A nanobody against 7,8-dihydroneopterin aldolase

This site on 7,8-dihydroneopterin aldolase from Pseudomonadota posed the problem of gripping a largely polar surface. Arginines, glutamines and a glutamate lay among a few prolines and aliphatic side chains, and a binder that covers polar groups must replace the hydrogen bonds they made with water. All structures and binding outcomes here were computer predictions, and none was measured.

The target sequence was: MSPMDDVVFIDGLRTQALIGVYDFERNGPQPLVFDVEMTMDTRAAGSSDALGDTVDYAVVAQTIEQLCAGSAFALVEALAETIAAHLLRAFPIRTVALRVTKPQAVPAARGVGVRIVRHAA

The starting nanobody was: QWQLVESGGGLVQAGGSLRLSCTASGFTSILHLMAWYRQTAGNEREWVAFITSSGISKYAKSVKGRFTISRDNAKNTVYLQMNSLKPEDTAVYYCATTGDGDDGETIKTYWGQGTPVTVSS

Numbering ran sequentially along each chain, without an antibody scheme. Each round made one or more swaps in the reference, meaning the best binder so far, and was judged against it.

Round 1 swapped threonine 52 to serine in CDR2, and glycine 104 to leucine and threonine 109 to serine in CDR3. The old residues only grazed target Ala69, Arg14 and Gln104, respectively. The variant showed poorer predicted binding and was dropped. It had no reliable pose, and such light contacts did not explain the loss, though the loop may have needed glycine's flexibility.

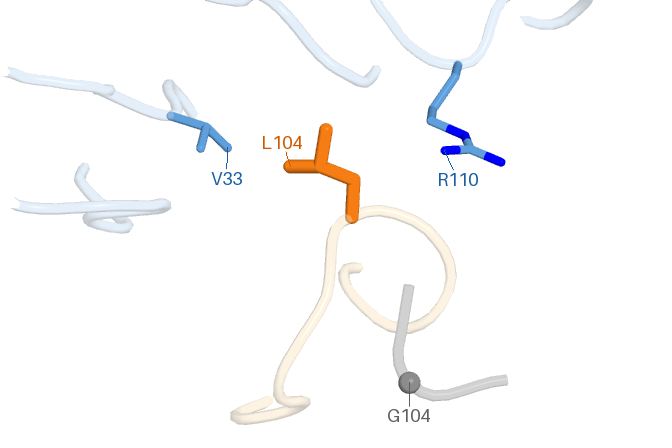
Glycine 104 to leucine, overlaid on the earlier pose, with the old residue gray, the new one orange, and target Val33 and Arg110 blue. These views use one predicted model apiece and draw its polar contacts as dashes; some don't hold up in repeat predictions, and the text doesn't count them.

Round 2 swapped aspartate 100 to glutamate in CDR3, where the aspartate formed a salt bridge with target Arg14. The swap hurt predicted binding and was not kept. The model could not place the variant with confidence. Since the charge was preserved, the extra methylene may have misplaced the carboxylate or disturbed the loop.

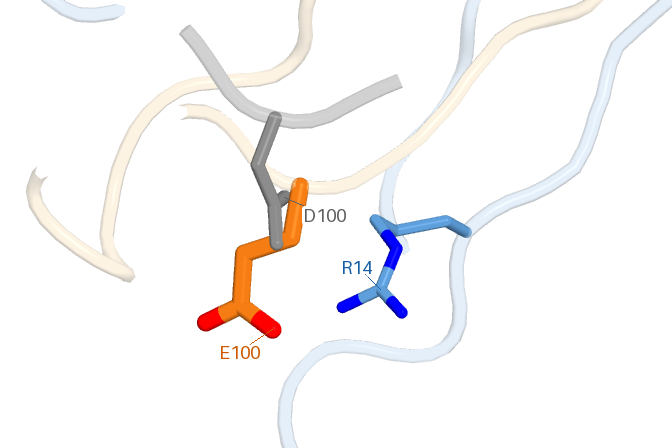
Aspartate 100 to glutamate, beside target Arg14.

Round 3 swapped leucine 33 to threonine in CDR1, isoleucine 56 to glycine in CDR2, and aspartate 100 to tryptophan. Leu33 had rested on target Gln16 and Pro29, Ile56 on target Gln66 and Ala69, and Asp100 had paired with target Arg14. Together the swaps rendered the binder less potent in the model and were discarded. No dependable pose emerged, and lost packing or lost charge could each have contributed.

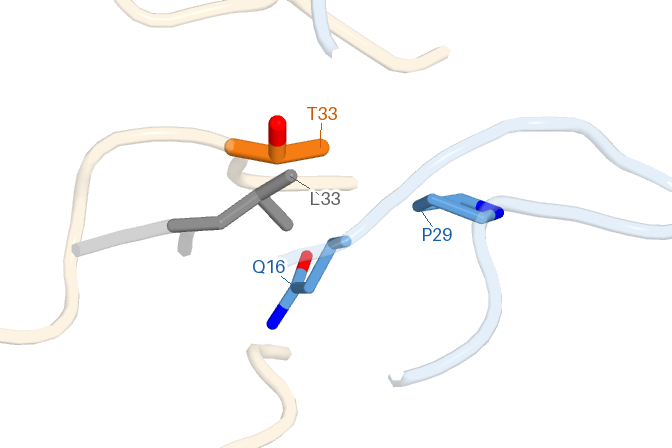
Leucine 33 to threonine, with target Gln16 and Pro29.

Round 4 swapped histidine 32 to glutamine in CDR1, where the histidine had scarcely reached target Glu65. In the model, this appeared to leave the nanobody better at binding, and the variant became the reference. Gln32 lay against that helical glutamate and hydrogen-bonded to it. A flexible amide probably presented a donor to the carboxylate more easily than the rigid ring had.

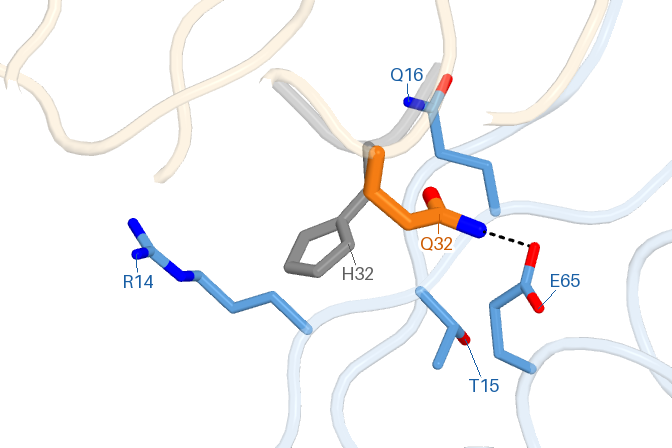
Histidine 32 to glutamine, with target Arg14, Thr15, Gln16 and Glu65.

Round 5 swapped leucine 33 to tryptophan, at the contact with target Gln16 and Pro29. For predicted binding this was of little consequence, and the reference stood. Trp33 covered the same two residues. Nearby, binder Ser54 gained a hydrogen bond to target Glu65, and binder Lys58 traded the backbone of target Gly70 for that of Ala69. The interface seemed to absorb the bulk by adjusting.

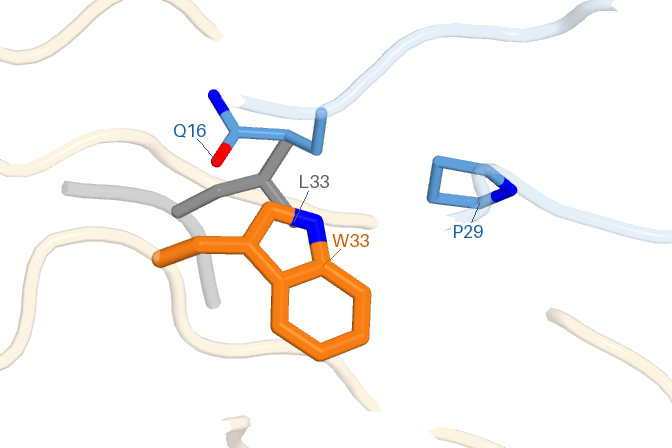
Leucine 33 to tryptophan, with target Gln16 and Pro29.

Round 6 swapped lysine 58 to histidine in CDR2. The lysine had leaned on target Gly70 and hydrogen-bonded to the backbone there and at Ser71. The variant showed much poorer predicted binding and was rejected. Its placement was uncertain, but histidine, shorter and mostly neutral, probably could not serve backbone carbonyls as lysine's ammonium group had.

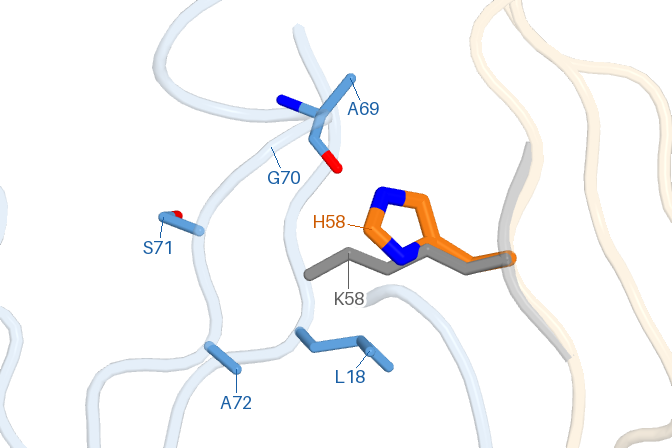
Lysine 58 to histidine, overlaid on the earlier pose, with target Leu18, Ala69, Gly70 and Ser71.

Round 7 swapped isoleucine 56 to glutamine, where the isoleucine lay against target Gln66 and Ala69. The swap neither helped nor hurt predicted binding appreciably, so isoleucine stayed. Gln56 kept both contacts and added a hydrogen bond to the backbone of target Gln66, while binder Lys58 lost its bond to target Gly70. The gains and losses may have cancelled.

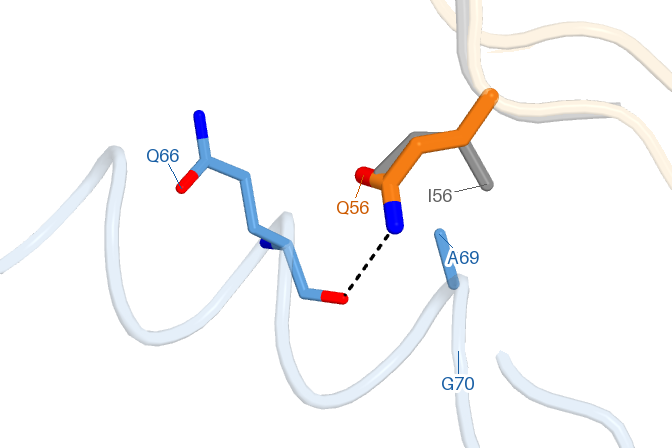
Isoleucine 56 to glutamine, with target Gln66, Ala69 and Gly70.

Round 8 swapped isoleucine 56 to phenylalanine, at the same contact with target Gln66 and Ala69. This was predicted to render the binder far less potent, and it was dropped. No trustworthy pose was found. Because glutamine had been tolerated, shape seemed to matter more than hydrophobicity, and a broad ring may have crowded the helix.

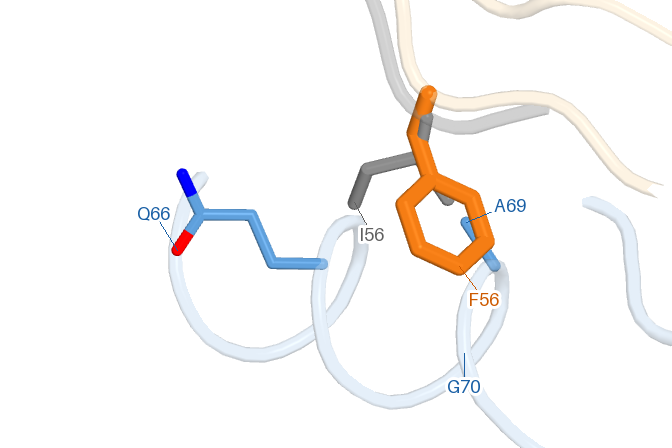
Isoleucine 56 to phenylalanine, with target Gln66, Ala69 and Gly70.

Round 9 swapped glutamine 32 to asparagine, serine 54 to lysine in CDR2, and isoleucine 107 to alanine in CDR3. Gln32 had bonded to target Glu65, and Ser54 had brushed target Gln66. Ile107 had nestled against target Arg14, Pro31 and Pro103, with a backbone hydrogen bond to Gln104. The set appeared to leave the modelled nanobody far worse at binding and was discarded. There was no reliable pose. Shortening two contacting side chains was a plausible cause, though no swap was isolated.

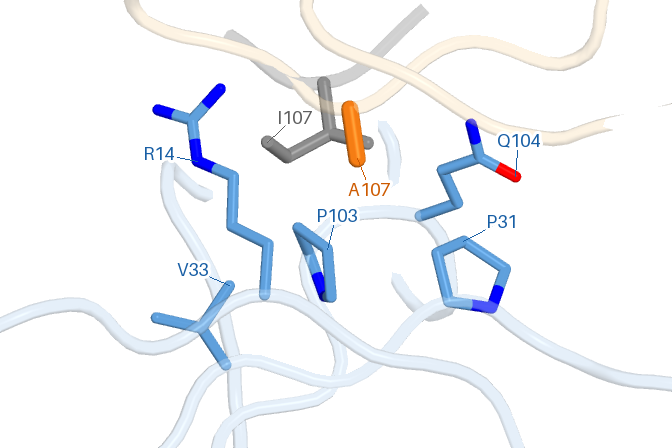
Isoleucine 107 to alanine, with target Arg14, Pro31, Val33, Pro103 and Gln104.

Round 10 swapped serine 54 to arginine, aspartate 100 to tyrosine, and glutamate 105 to lysine in CDR3. Asp100 had paired with target Arg14, while Ser54 and Glu105 only skimmed target Gln66 and Arg110, respectively. For predicted binding the combination was very harmful, and the reference stood. The pose was unresolved, but a more positive binder may have been repelled by the target's arginines.

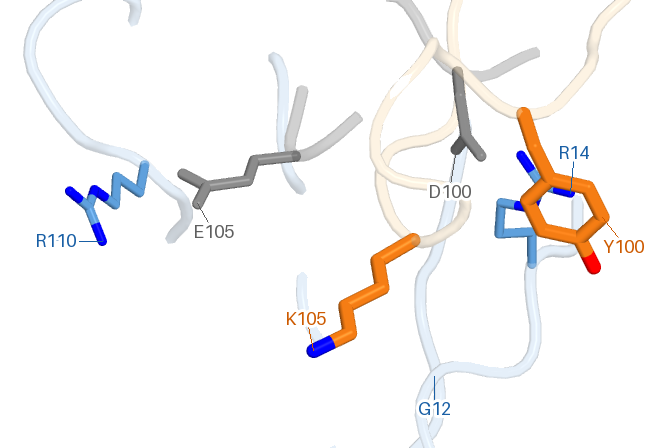
Aspartate 100 to tyrosine and glutamate 105 to lysine, overlaid on the earlier pose, with target Gly12, Arg14 and Arg110.

Round 11 swapped phenylalanine 50 to tyrosine in CDR2, and threonine 98 to aspartate and glycine 99 to aspartate in CDR3. Phe50 had rested on target Leu18 and Pro29, Thr98 had hydrogen-bonded to target Gln16, and Gly99 had no consistent partner. The variant showed better predicted binding and became the reference.

Tyr50 lay on target Gln16 and Pro29 and bonded to the Gln16 backbone. Asp98 kept the bond to target Gln16 and touched Pro31, while Asp99 formed a salt bridge with target Arg14. Binder Gln32 also engaged that arginine, and framework Arg45 and Trp47 lost contacts with target Asn27 and Leu18, respectively. Better polar pairing along the target strand probably outweighed the losses, but no single swap could be credited.

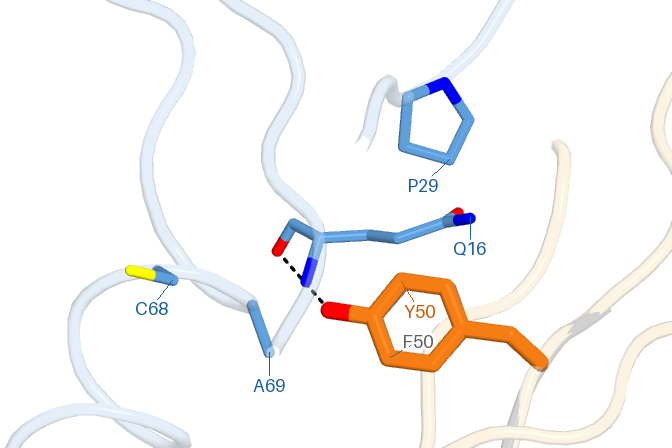
Phenylalanine 50 to tyrosine, with the old binder overlaid on the new pose, beside target Gln16, Pro29, Cys68 and Ala69.

Round 12 swapped threonine 52 to leucine. By then the threonine both touched and hydrogen-bonded to target Glu65. The swap helped predicted binding and was carried forward. Leu52 lay against the glutamate without a hydrogen bond. Binder Asp98 gained a salt bridge and a backbone hydrogen bond with target Arg14, and binder Ile107 settled against the same arginine, while binder Tyr50 lost its backbone bond. The larger nonpolar side chain may have seated the whole interface more snugly.

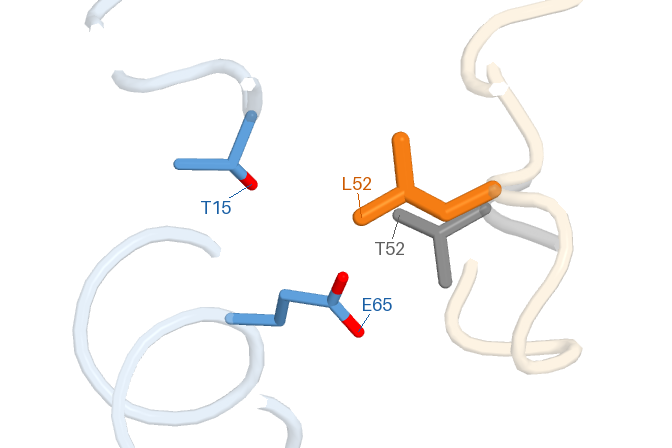
Threonine 52 to leucine, with target Thr15 and Glu65.

Round 13 swapped glutamine 32 to tyrosine. The glutamine had lain against target Arg14, hydrogen-bonding to its backbone and to target Glu65. The swap rendered the binder far less potent in the prediction and was rejected. Tyr32 hardly reached the arginine, and binder Asp98 lost its bonds to it, although binder Asp100 regained a salt bridge there. The ring apparently could not link strand and helix as the slender amide had.

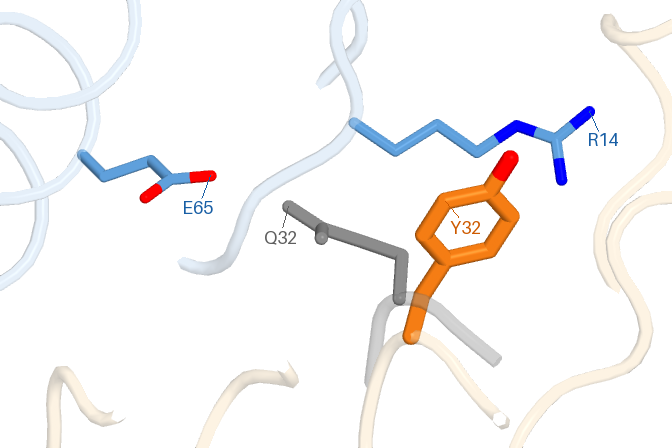
Glutamine 32 to tyrosine, with target Arg14 and Glu65.

Round 14 swapped aspartate 99 to tyrosine, where the aspartate formed a salt bridge with target Arg14. In the model, this appeared to leave the nanobody much worse at binding, so aspartate stayed. Tyr99 made only glancing contact, and binder Asp98 also let go of the arginine. Depriving that positive charge of both acidic partners was the likely cost.

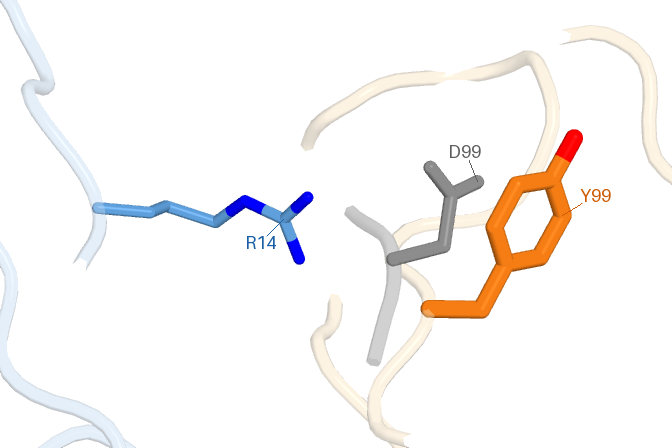
Aspartate 99 to tyrosine, beside target Arg14.

Round 15 swapped leucine 33 to methionine, where the leucine rested on target Gln16. For predicted binding this was essentially inconsequential, and leucine stayed. Met33 made the same contact, as suited a similarly sized nonpolar chain. Binder Asp98 again lost its bonds to target Arg14, suggesting that this loss alone had not caused the previous two declines.

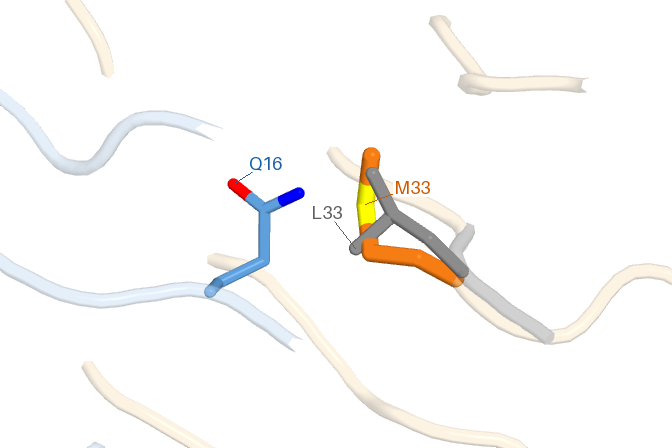
Leucine 33 to methionine, beside target Gln16.

Round 16 swapped aspartate 98 to proline. The aspartate had held target Arg14 through a salt bridge and a backbone hydrogen bond, and had also bonded to target Gln16. The variant showed far poorer predicted binding and was dropped. It could not be placed reliably. Proline lacks both a polar side chain and a backbone NH, and it may also have distorted CDR3.

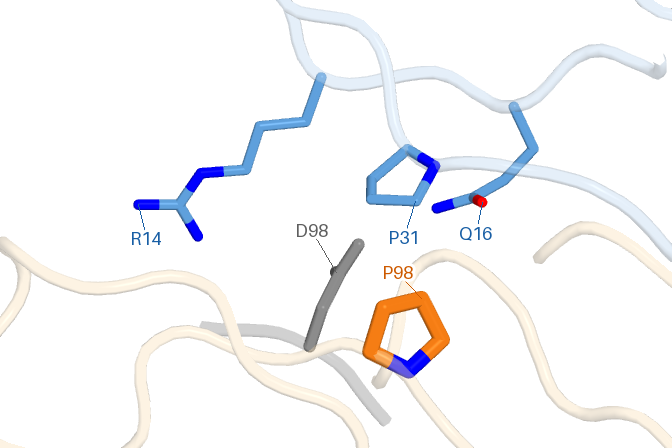
Aspartate 98 to proline, with target Arg14, Gln16 and Pro31.

Round 17 swapped glutamine 32 to histidine, isoleucine 56 to histidine, and glutamate 105 to tyrosine. Gln32 had linked target Arg14 and Glu65, Ile56 had lain along target Gln62, Glu65 and Gln66, and Glu105 had formed a salt bridge with target Arg110. The combination badly hurt predicted binding and was discarded. No credible pose emerged. The result echoed earlier trouble with rings at binder positions 32 and 56, though the lost acid could also have mattered.

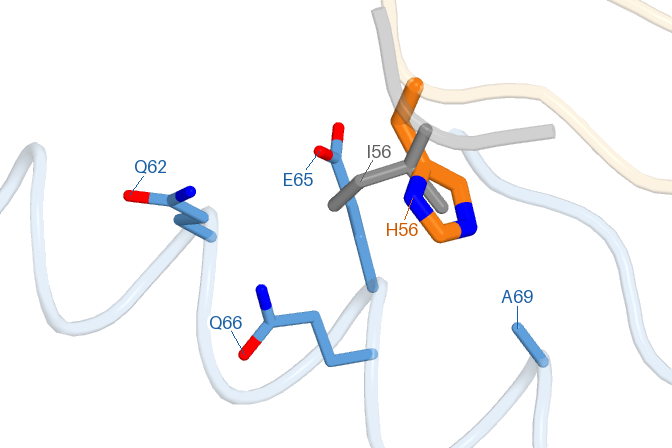
Isoleucine 56 to histidine, with target Gln62, Glu65, Gln66 and Ala69.

The best design overall came from round 12 and carried histidine 32 to glutamine, phenylalanine 50 to tyrosine, threonine 52 to leucine, threonine 98 to aspartate and glycine 99 to aspartate. Its predicted binding was far better than that of the starting nanobody, and its interface was modelled with moderate confidence.

Its sequence was: QWQLVESGGGLVQAGGSLRLSCTASGFTSILQLMAWYRQTAGNEREWVAYILSSGISKYAKSVKGRFTISRDNAKNTVYLQMNSLKPEDTAVYYCATDDDGDDGETIKTYWGQGTPVTVSS

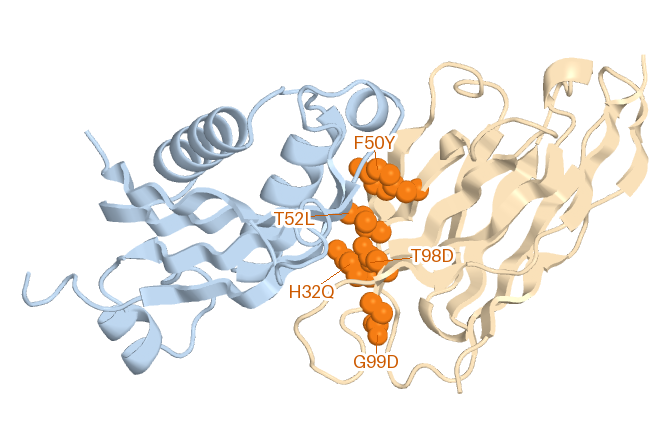
The final complex, with the target pale blue, the binder pale orange, and side chains that differ from the start as orange spheres.

The predictions favored a binder organized around target Arg14, Gln16 and Glu65. Single swaps supported glutamine at binder position 32 to span strand and helix, aspartate at 99 to meet the arginine, leucine at 52 against the glutamate, and lysine at 58 to reach the backbone at the helix end. Binder Tyr50 and Asp98 engaged target Gln16, though their benefit over the starting residues was seen only as part of a group. Binder Ile107 supplied nonpolar packing and Glu105 an acid for target Arg110, but neither was tested alone. Framework Trp47, covering target Gly28 and Pro29, was never varied.

The model left room for leucine, methionine or tryptophan at binder position 33, and for isoleucine or glutamine at 56. It disfavored aromatic rings at 32, 56, 58 and 99, proline at 98, a longer acid at 100 in the starting design, and a combined change that removed CDR3 acids while adding positive charge.